Mutating a nanobody against lipoprotein LprG

The target was lipoprotein LprG from Asanoa hainanensis: MQDSVKLVYAERAFTMEVRLRLDGDLVSRVTVDTDLDADAMQGTMESADGKTRMVRIGDEVFVASDPKKQNAWLRIDLDKLSATSPLRASLDVNAQWGILAGLVSIDEQAGVLYGGTVDLKKAVDAATSASEKAALQRVADFAQNPSAVPLSADLDLAGRLVRMSYTVQTTEGEVYTSLTVTAPAKLSIKAPNPRSVTEATAAHYRLL

The starting nanobody, numbered sequentially along its chain, was: EVQLVESGGGLVQAGGSLRLSCVASGITFNRIAMAWYRQPPGNERDWVATIYLIIKEYADSVKGRFTVSRDNAKNTLYLQMNSLEPEDTATYYCWDILGDIWGQGTLVTVSS

The two are predicted to dock like this:
Amino acid sequence: MQDSVKLVYAERAFTMEVRLRLDGDLVSRVTVDTDLDADAMQGTMESADGKTRMVRIGDEVFVASDPKKQNAWLRIDLDKLSATSPLRASLDVNAQWGILAGLVSIDEQAGVLYGGTVDLKKAVDAATSASEKAALQRVADFAQNPSAVPLSADLDLAGRLVRMSYTVQTTEGEVYTSLTVTAPAKLSIKAPNPRSVTEATAAHYRLL
Amino acid sequence: EVQLVESGGGLVQAGGSLRLSCVASGITFNRIAMAWYRQPPGNERDWVATIYLIIKEYADSVKGRFTVSRDNAKNTLYLQMNSLEPEDTATYYCWDILGDIWGQGTLVTVSS
């Protein structure tokens, strides 16, 4: 699996879509374009009736949740987020794959289709950043059976990871996470107009 | 422009319950990250609870007594407050964290 993730990064730009379902109901859909050479990301986070837009360039993060508001963007300095921040983790492309480090078994099922089992504690112990470790620990704490999480992975014919999904049983219900990777069109990621930007406050940094 | 409006505050005896509502007007209610804060008389705003996607977190002083939830069909965030104590007396505010929008607040008074 680690070599399959390396092939994703070889493209230097990619689109990831993450869907989160609770008991079958879509909770959120996050779609993010990443340009590794520009150190930049852009995307949307959708839930129910709401859509939040995001742009990251280096350590600057811009978030907008009201498209009609004239000064709609909140600027967040990534360096001011705590090391365990959930926002820092969600912007860390490497953290999206961290669960794969917990694989205890994986079997080829049909050519490029793989099925396996993850031990979340193993994934937590293997985490390479504080934000990744904290994000995985939250999943492990939430899980009713953290030692045996079912996972599926699909590769393309070159061996590149194109889809991953896993299911966690929790006291709140069954949480299904799916991730897909596609090649984007040519990207030109730009910061919002500075006149449309408001600075994040101490309250934001305490909770994000 | 999005506005958040809290309601459901009032006077309640110690040991009682209240349910606060926070309704977003104008546009869609974002499920991603919402919070409740409270400001006791003469004090700063204190964090009460956060709902981030499906994850709920609570201040230690309210754990087991308060529950945050939302109803996306009604575009409403709720705070169920049980076993109320006089120390819970405050103006309660909802906050759309990423949108950076605060409500106007609703007063809760808990009498002994």

All structures and outcomes described here were computed, and no affinity was measured.

The first trial, Ile97Met in CDR3, was predicted to impair binding severely. The isoleucine had packed against the target's Leu207 and Leu208, with its backbone hydrogen-bonded to His204, whereas the mutant could not be placed reliably. Methionine is also hydrophobic, so the site may depend on isoleucine's compact, branched shape. The starting design was kept.

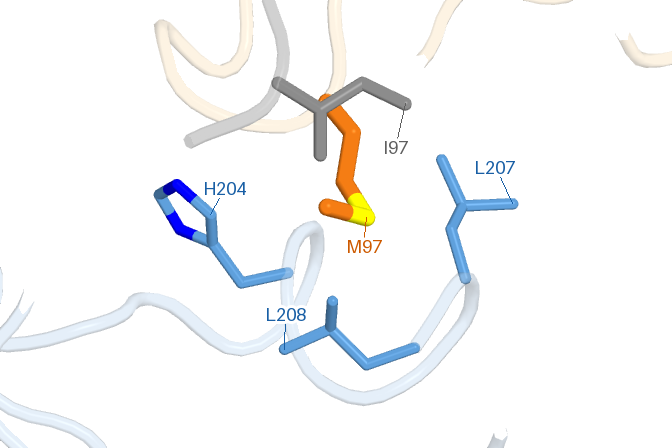
Ile97Met beside the target's His204, Leu207 and Leu208, with the old side chain gray, the new one orange and target residues blue. Each close-up shows one of several predicted models, with close polar atoms joined by dashes; a bond that most other predictions lack is treated as absent in the text.

For Phe29Ser in CDR1, the predicted effect was positive. The phenylalanine had made no stable contact, and the serine only grazed the target's Asp49, Gly50, Lys51 and Ser65. However, the binder's Asn30 gained a hydrogen bond to the backbone of target Met45, and its Asn75 packed against target Asp49. Removing the ring may have let the loop settle. This became the best design so far.

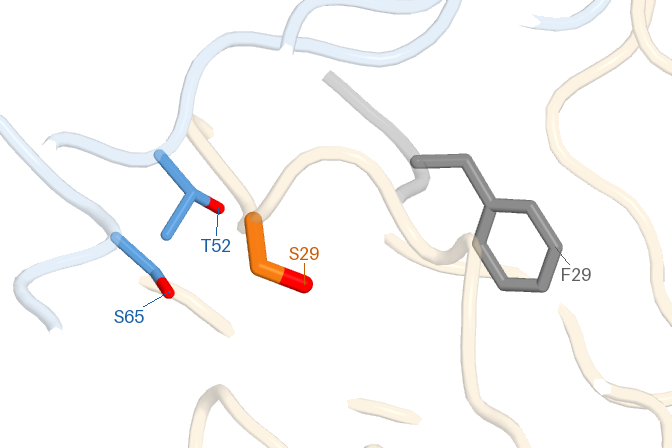
Phe29Ser near the target's Thr52 and Ser65, with the old binder laid onto the new pose.

Gly99Ala in CDR3 left predicted binding essentially unchanged. Both residues merely brushed the target's Ser65, so the added methyl group apparently had little to do. It was not kept at this stage.

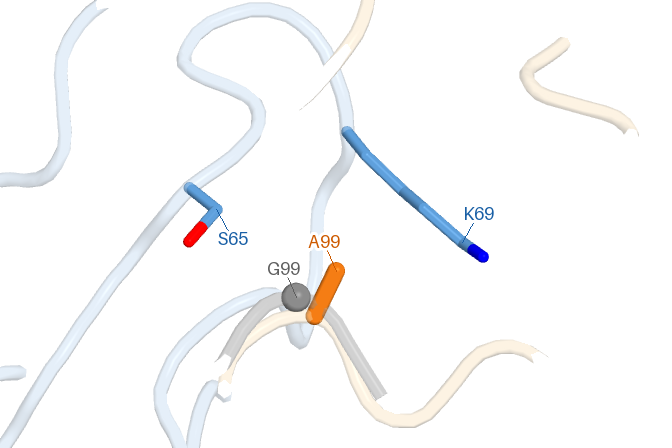
Gly99Ala near the target's Ser65 and Lys69.

The next trial combined Tyr52Phe and Leu53Gly in CDR2 with Gly99Ala, and was predicted to improve binding. Tyr52 had packed on the target's Pro86, while phenylalanine also reached Leu87 and Leu208, nonpolar neighbors well suited to a ring without a hydroxyl. Gly53 gave up the leucine's contact with target Leu20 and only skimmed Val27, and Ala99 lay lightly against target Pro67. The binder's Ile32 and Ile55 gained packing on target Ser47 and Pro86, respectively. This trial alone could not apportion the credit, and all three mutations were carried forward.

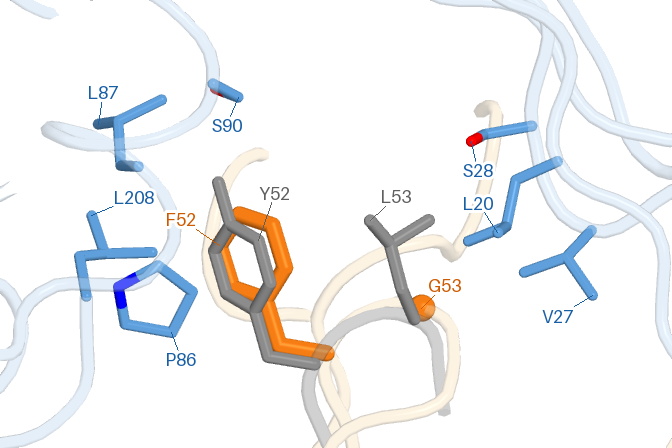
Tyr52Phe and Leu53Gly among the target's Leu20, Val27, Pro86, Leu87 and Leu208.

Ile55Asp in CDR2 had a negative predicted effect and was dropped. Isoleucine had packed against the target's Pro86 and Arg138. Aspartate lost the proline but formed a salt bridge with the arginine, which perhaps failed to repay the cost of drawing a charged group out of water.

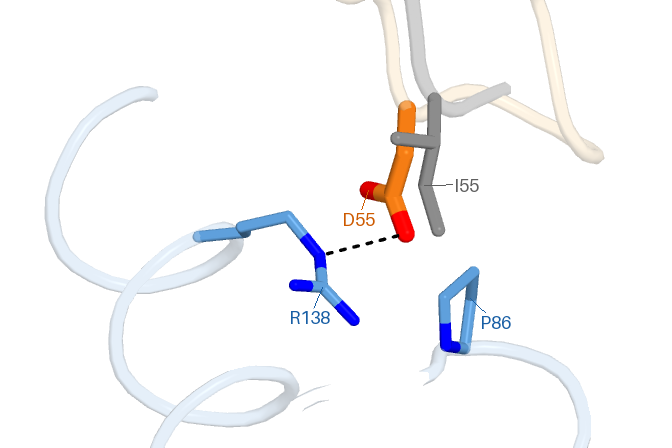
Ile55Asp beside the target's Pro86 and Arg138.

Together, Thr50His and Phe52Glu in CDR2 and Ile101Arg in CDR3 were predicted to impair binding greatly. None of the new residues held a contact. Phe52's packing on the target's Pro86, Leu87 and Leu208 vanished, as did the light touches of Thr50 on target Leu207 and Ile101 on target Pro67. The binder shifted, and its Asn30 lost its hydrogen bonds. A carboxylate facing a hydrophobic patch was a plausible cause, though it was not tested alone. The set was discarded.

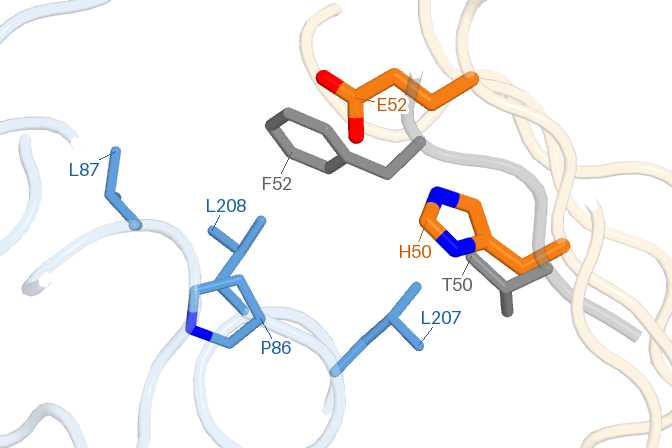
Phe52Glu and Thr50His near the target's Pro86, Leu87, Leu207 and Leu208.

The predicted effect of Phe52Pro, Gly53Ala and Ile54Pro, all in CDR2, was strongly negative, and none was kept. No dependable pose emerged. The mutations removed both the Phe52 ring and the Ile54 side chain, which had rested on the target's Leu20, Val27 and Val175. Two prolines and the loss of a glycine may also have distorted the loop.

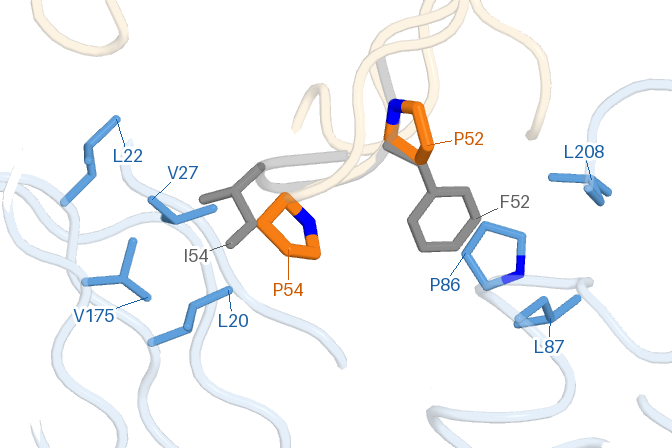
Ile54Pro and Phe52Pro near the target's Leu20, Val27, Pro86 and Leu87, with the variant laid onto the earlier design's pose.

Asn30Ser in CDR1 was predicted to improve binding and gave a new best design so far. Asparagine had hydrogen-bonded to the target's Met45 backbone, Ser47 and Thr52. Serine lost the Met45 bond but kept the other two, added a bond from its own backbone to Thr52, and packed on Glu46 and Lys51 instead of Gly50. The shorter side chain probably let the loop lie closer to these target strands. The binder's Val2 also gained packing on target Pro67.

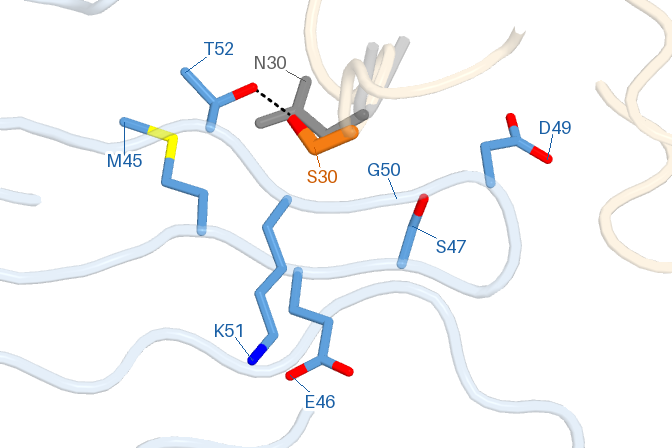
Asn30Ser among the target's Met45, Glu46, Ser47, Lys51 and Thr52.

Combining Ser30Asn and Ile32Tyr in CDR1 with Ile54Val in CDR2 had a large negative predicted effect. Asn30 recovered its bond to target Met45 but lacked the backbone bond to Thr52, while Tyr32 packed on target Ser28 just as isoleucine had. Valine, one carbon shorter, only grazed the hydrophobic patch where Ile54 had packed on the target's Leu20, Val27, Phe142 and Val175. The binder's Arg31 also lost its salt bridge to target Asp49. Several losses may have added up, and the mutations were set aside.

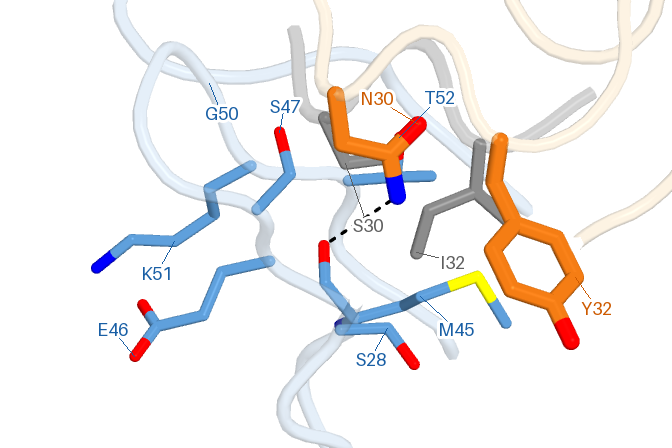
Ser30Asn and Ile32Tyr near the target's Ser28, Met45, Ser47 and Thr52.

The single reversion Phe52Tyr was predicted to impair binding sharply, so phenylalanine stayed. Tyrosine retained the target's Pro86 but lost Leu87 and Leu208, and the binder's Ser30 lost its backbone bond to target Thr52. The hydroxyl was the only difference, suggesting that this patch had no comfortable place for a polar tip and that Tyr52Phe had contributed to the earlier gain.

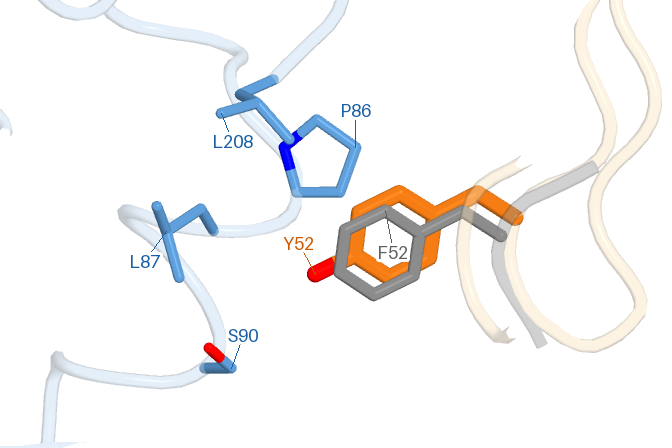
Phe52Tyr beside the target's Pro86, Leu87, Ser90 and Leu208.

With Ser30Arg, the predicted effect was strongly negative, and serine was retained. Its hydrogen bonds to the target's Ser47 and Thr52 gave way to a complex that could not be modelled with confidence. A long, charged side chain probably could not fit where serine had sat so closely.

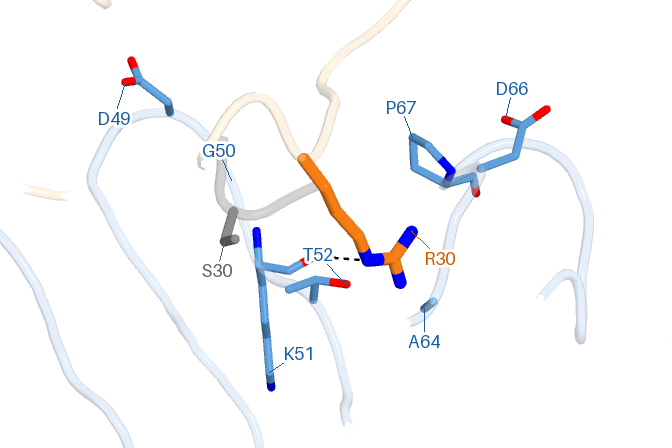
Ser30Arg near the target's Asp49, Gly50, Lys51 and Thr52.

Three CDR3 mutations, Ile97Leu, Asp100Arg and Ile101Phe, were together predicted to impair binding substantially and were not kept. Leu97 preserved the backbone bond to target His204 and the packing on Leu208, but traded Leu207 for Val63. Arg100 brushed the target's Asn71 and Thr198 instead of His204, and Phe101 made no lasting contact. The pose moved, costing the binder's Ser30 its bond to target Ser47. This was consistent with a shape requirement at position 97, without isolating it.

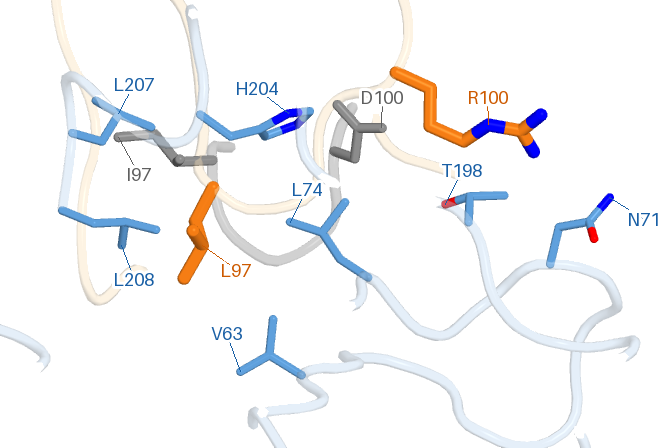
Ile97Leu and Asp100Arg near the target's Val63, Asn71, Thr198, His204, Leu207 and Leu208.

Ser30Asn, Phe52Ser and Leu98Glu, one in each CDR, had a severely negative predicted effect and were likewise dropped. No reliable pose was found. Besides undoing the serine at position 30, the set removed the Phe52 ring and put a charge where Leu98 had packed on the target's Met45, Val63 and Leu208. Losing two hydrophobic anchors at once was a likely explanation.

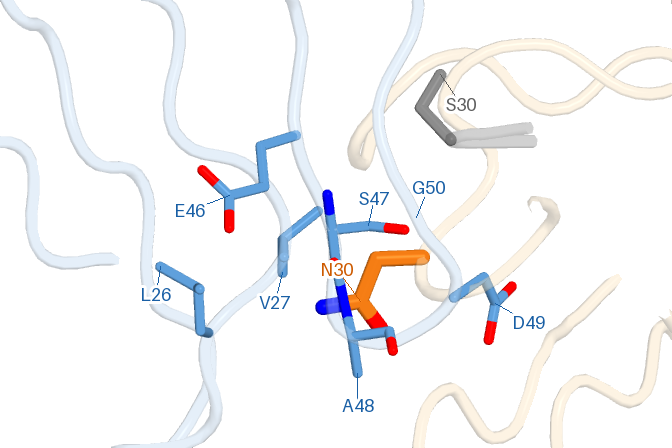
Ser30Asn near the target's Glu46, Ser47, Asp49 and Gly50, with the variant laid onto the earlier design's pose.

Gly26Leu in CDR1 made little difference to predicted binding and was not adopted. Glycine had only skirted the target's Lys68, and leucine found no steady partner, as might be expected at the rim of an interface.

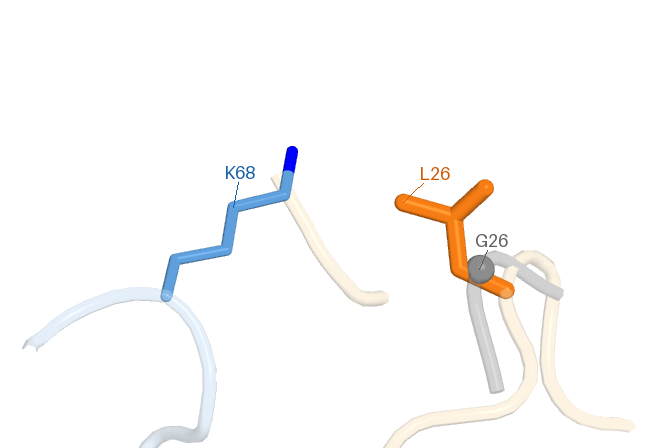
Gly26Leu near the target's Lys68.

For Ile55Thr, the predicted effect was about neutral, and isoleucine remained. Threonine lost the packing on target Pro86 and kept only a faint contact with Arg138. That packing thus seemed dispensable, which pointed to charge as the trouble with aspartate here.

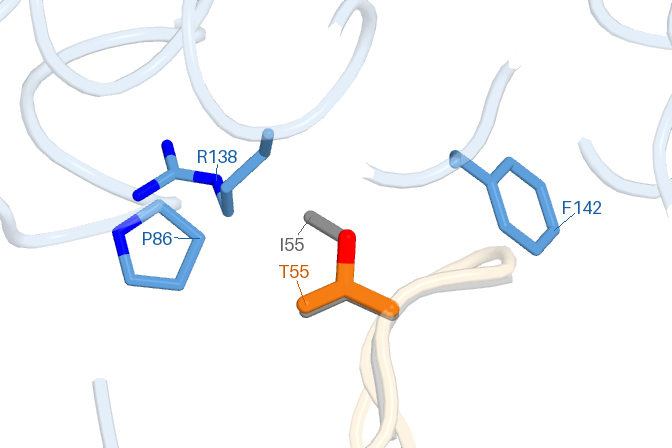
Ile55Thr near the target's Pro86, Arg138 and Phe142.

The best design overall carried Phe29Ser, Asn30Ser, Tyr52Phe, Leu53Gly and Gly99Ala. It had a confidently modelled interface and was predicted to bind far better than the starting nanobody.

Its sequence was: EVQLVESGGGLVQAGGSLRLSCVASGITSSRIAMAWYRQPPGNERDWVATIFGIIKEYADSVKGRFTVSRDNAKNTLYLQMNSLEPEDTATYYCWDILADIWGQGTLVTVSS

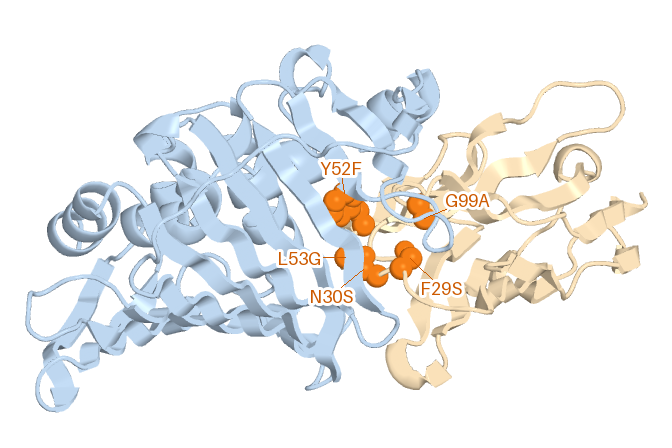
The final complex, with the target pale blue, the binder pale orange and side chains that differ from the start shown as orange spheres.

Against this target, the predictions favored closely fitted hydrophobic side chains alongside a compact, polar CDR1. Binder position 52 preferred phenylalanine against the target's Pro86, Leu87 and Leu208, and position 97 preferred isoleucine against Leu207 and Leu208. The binder's Ile54 covered the target's Leu20, Val27, Phe142 and Val175, and its Leu98 covered Met45, Val63 and Leu208, although both were changed only in combinations. Binder residues Tyr37, Trp47 and Trp95 also packed on target Leu207 but were never varied.

In CDR1, the predictions favored serine at positions 29 and 30, with Ser30 hydrogen-bonded to the target's Ser47 and Thr52 and the neighboring Arg31 paired with target Asp49. Positions 26, 55 and 99 tolerated the uncharged replacements tried. The changes to avoid, by these predictions, were a polar group at 52, a larger side chain at 30, methionine at 97 and aspartate at 55, even though that aspartate formed a salt bridge.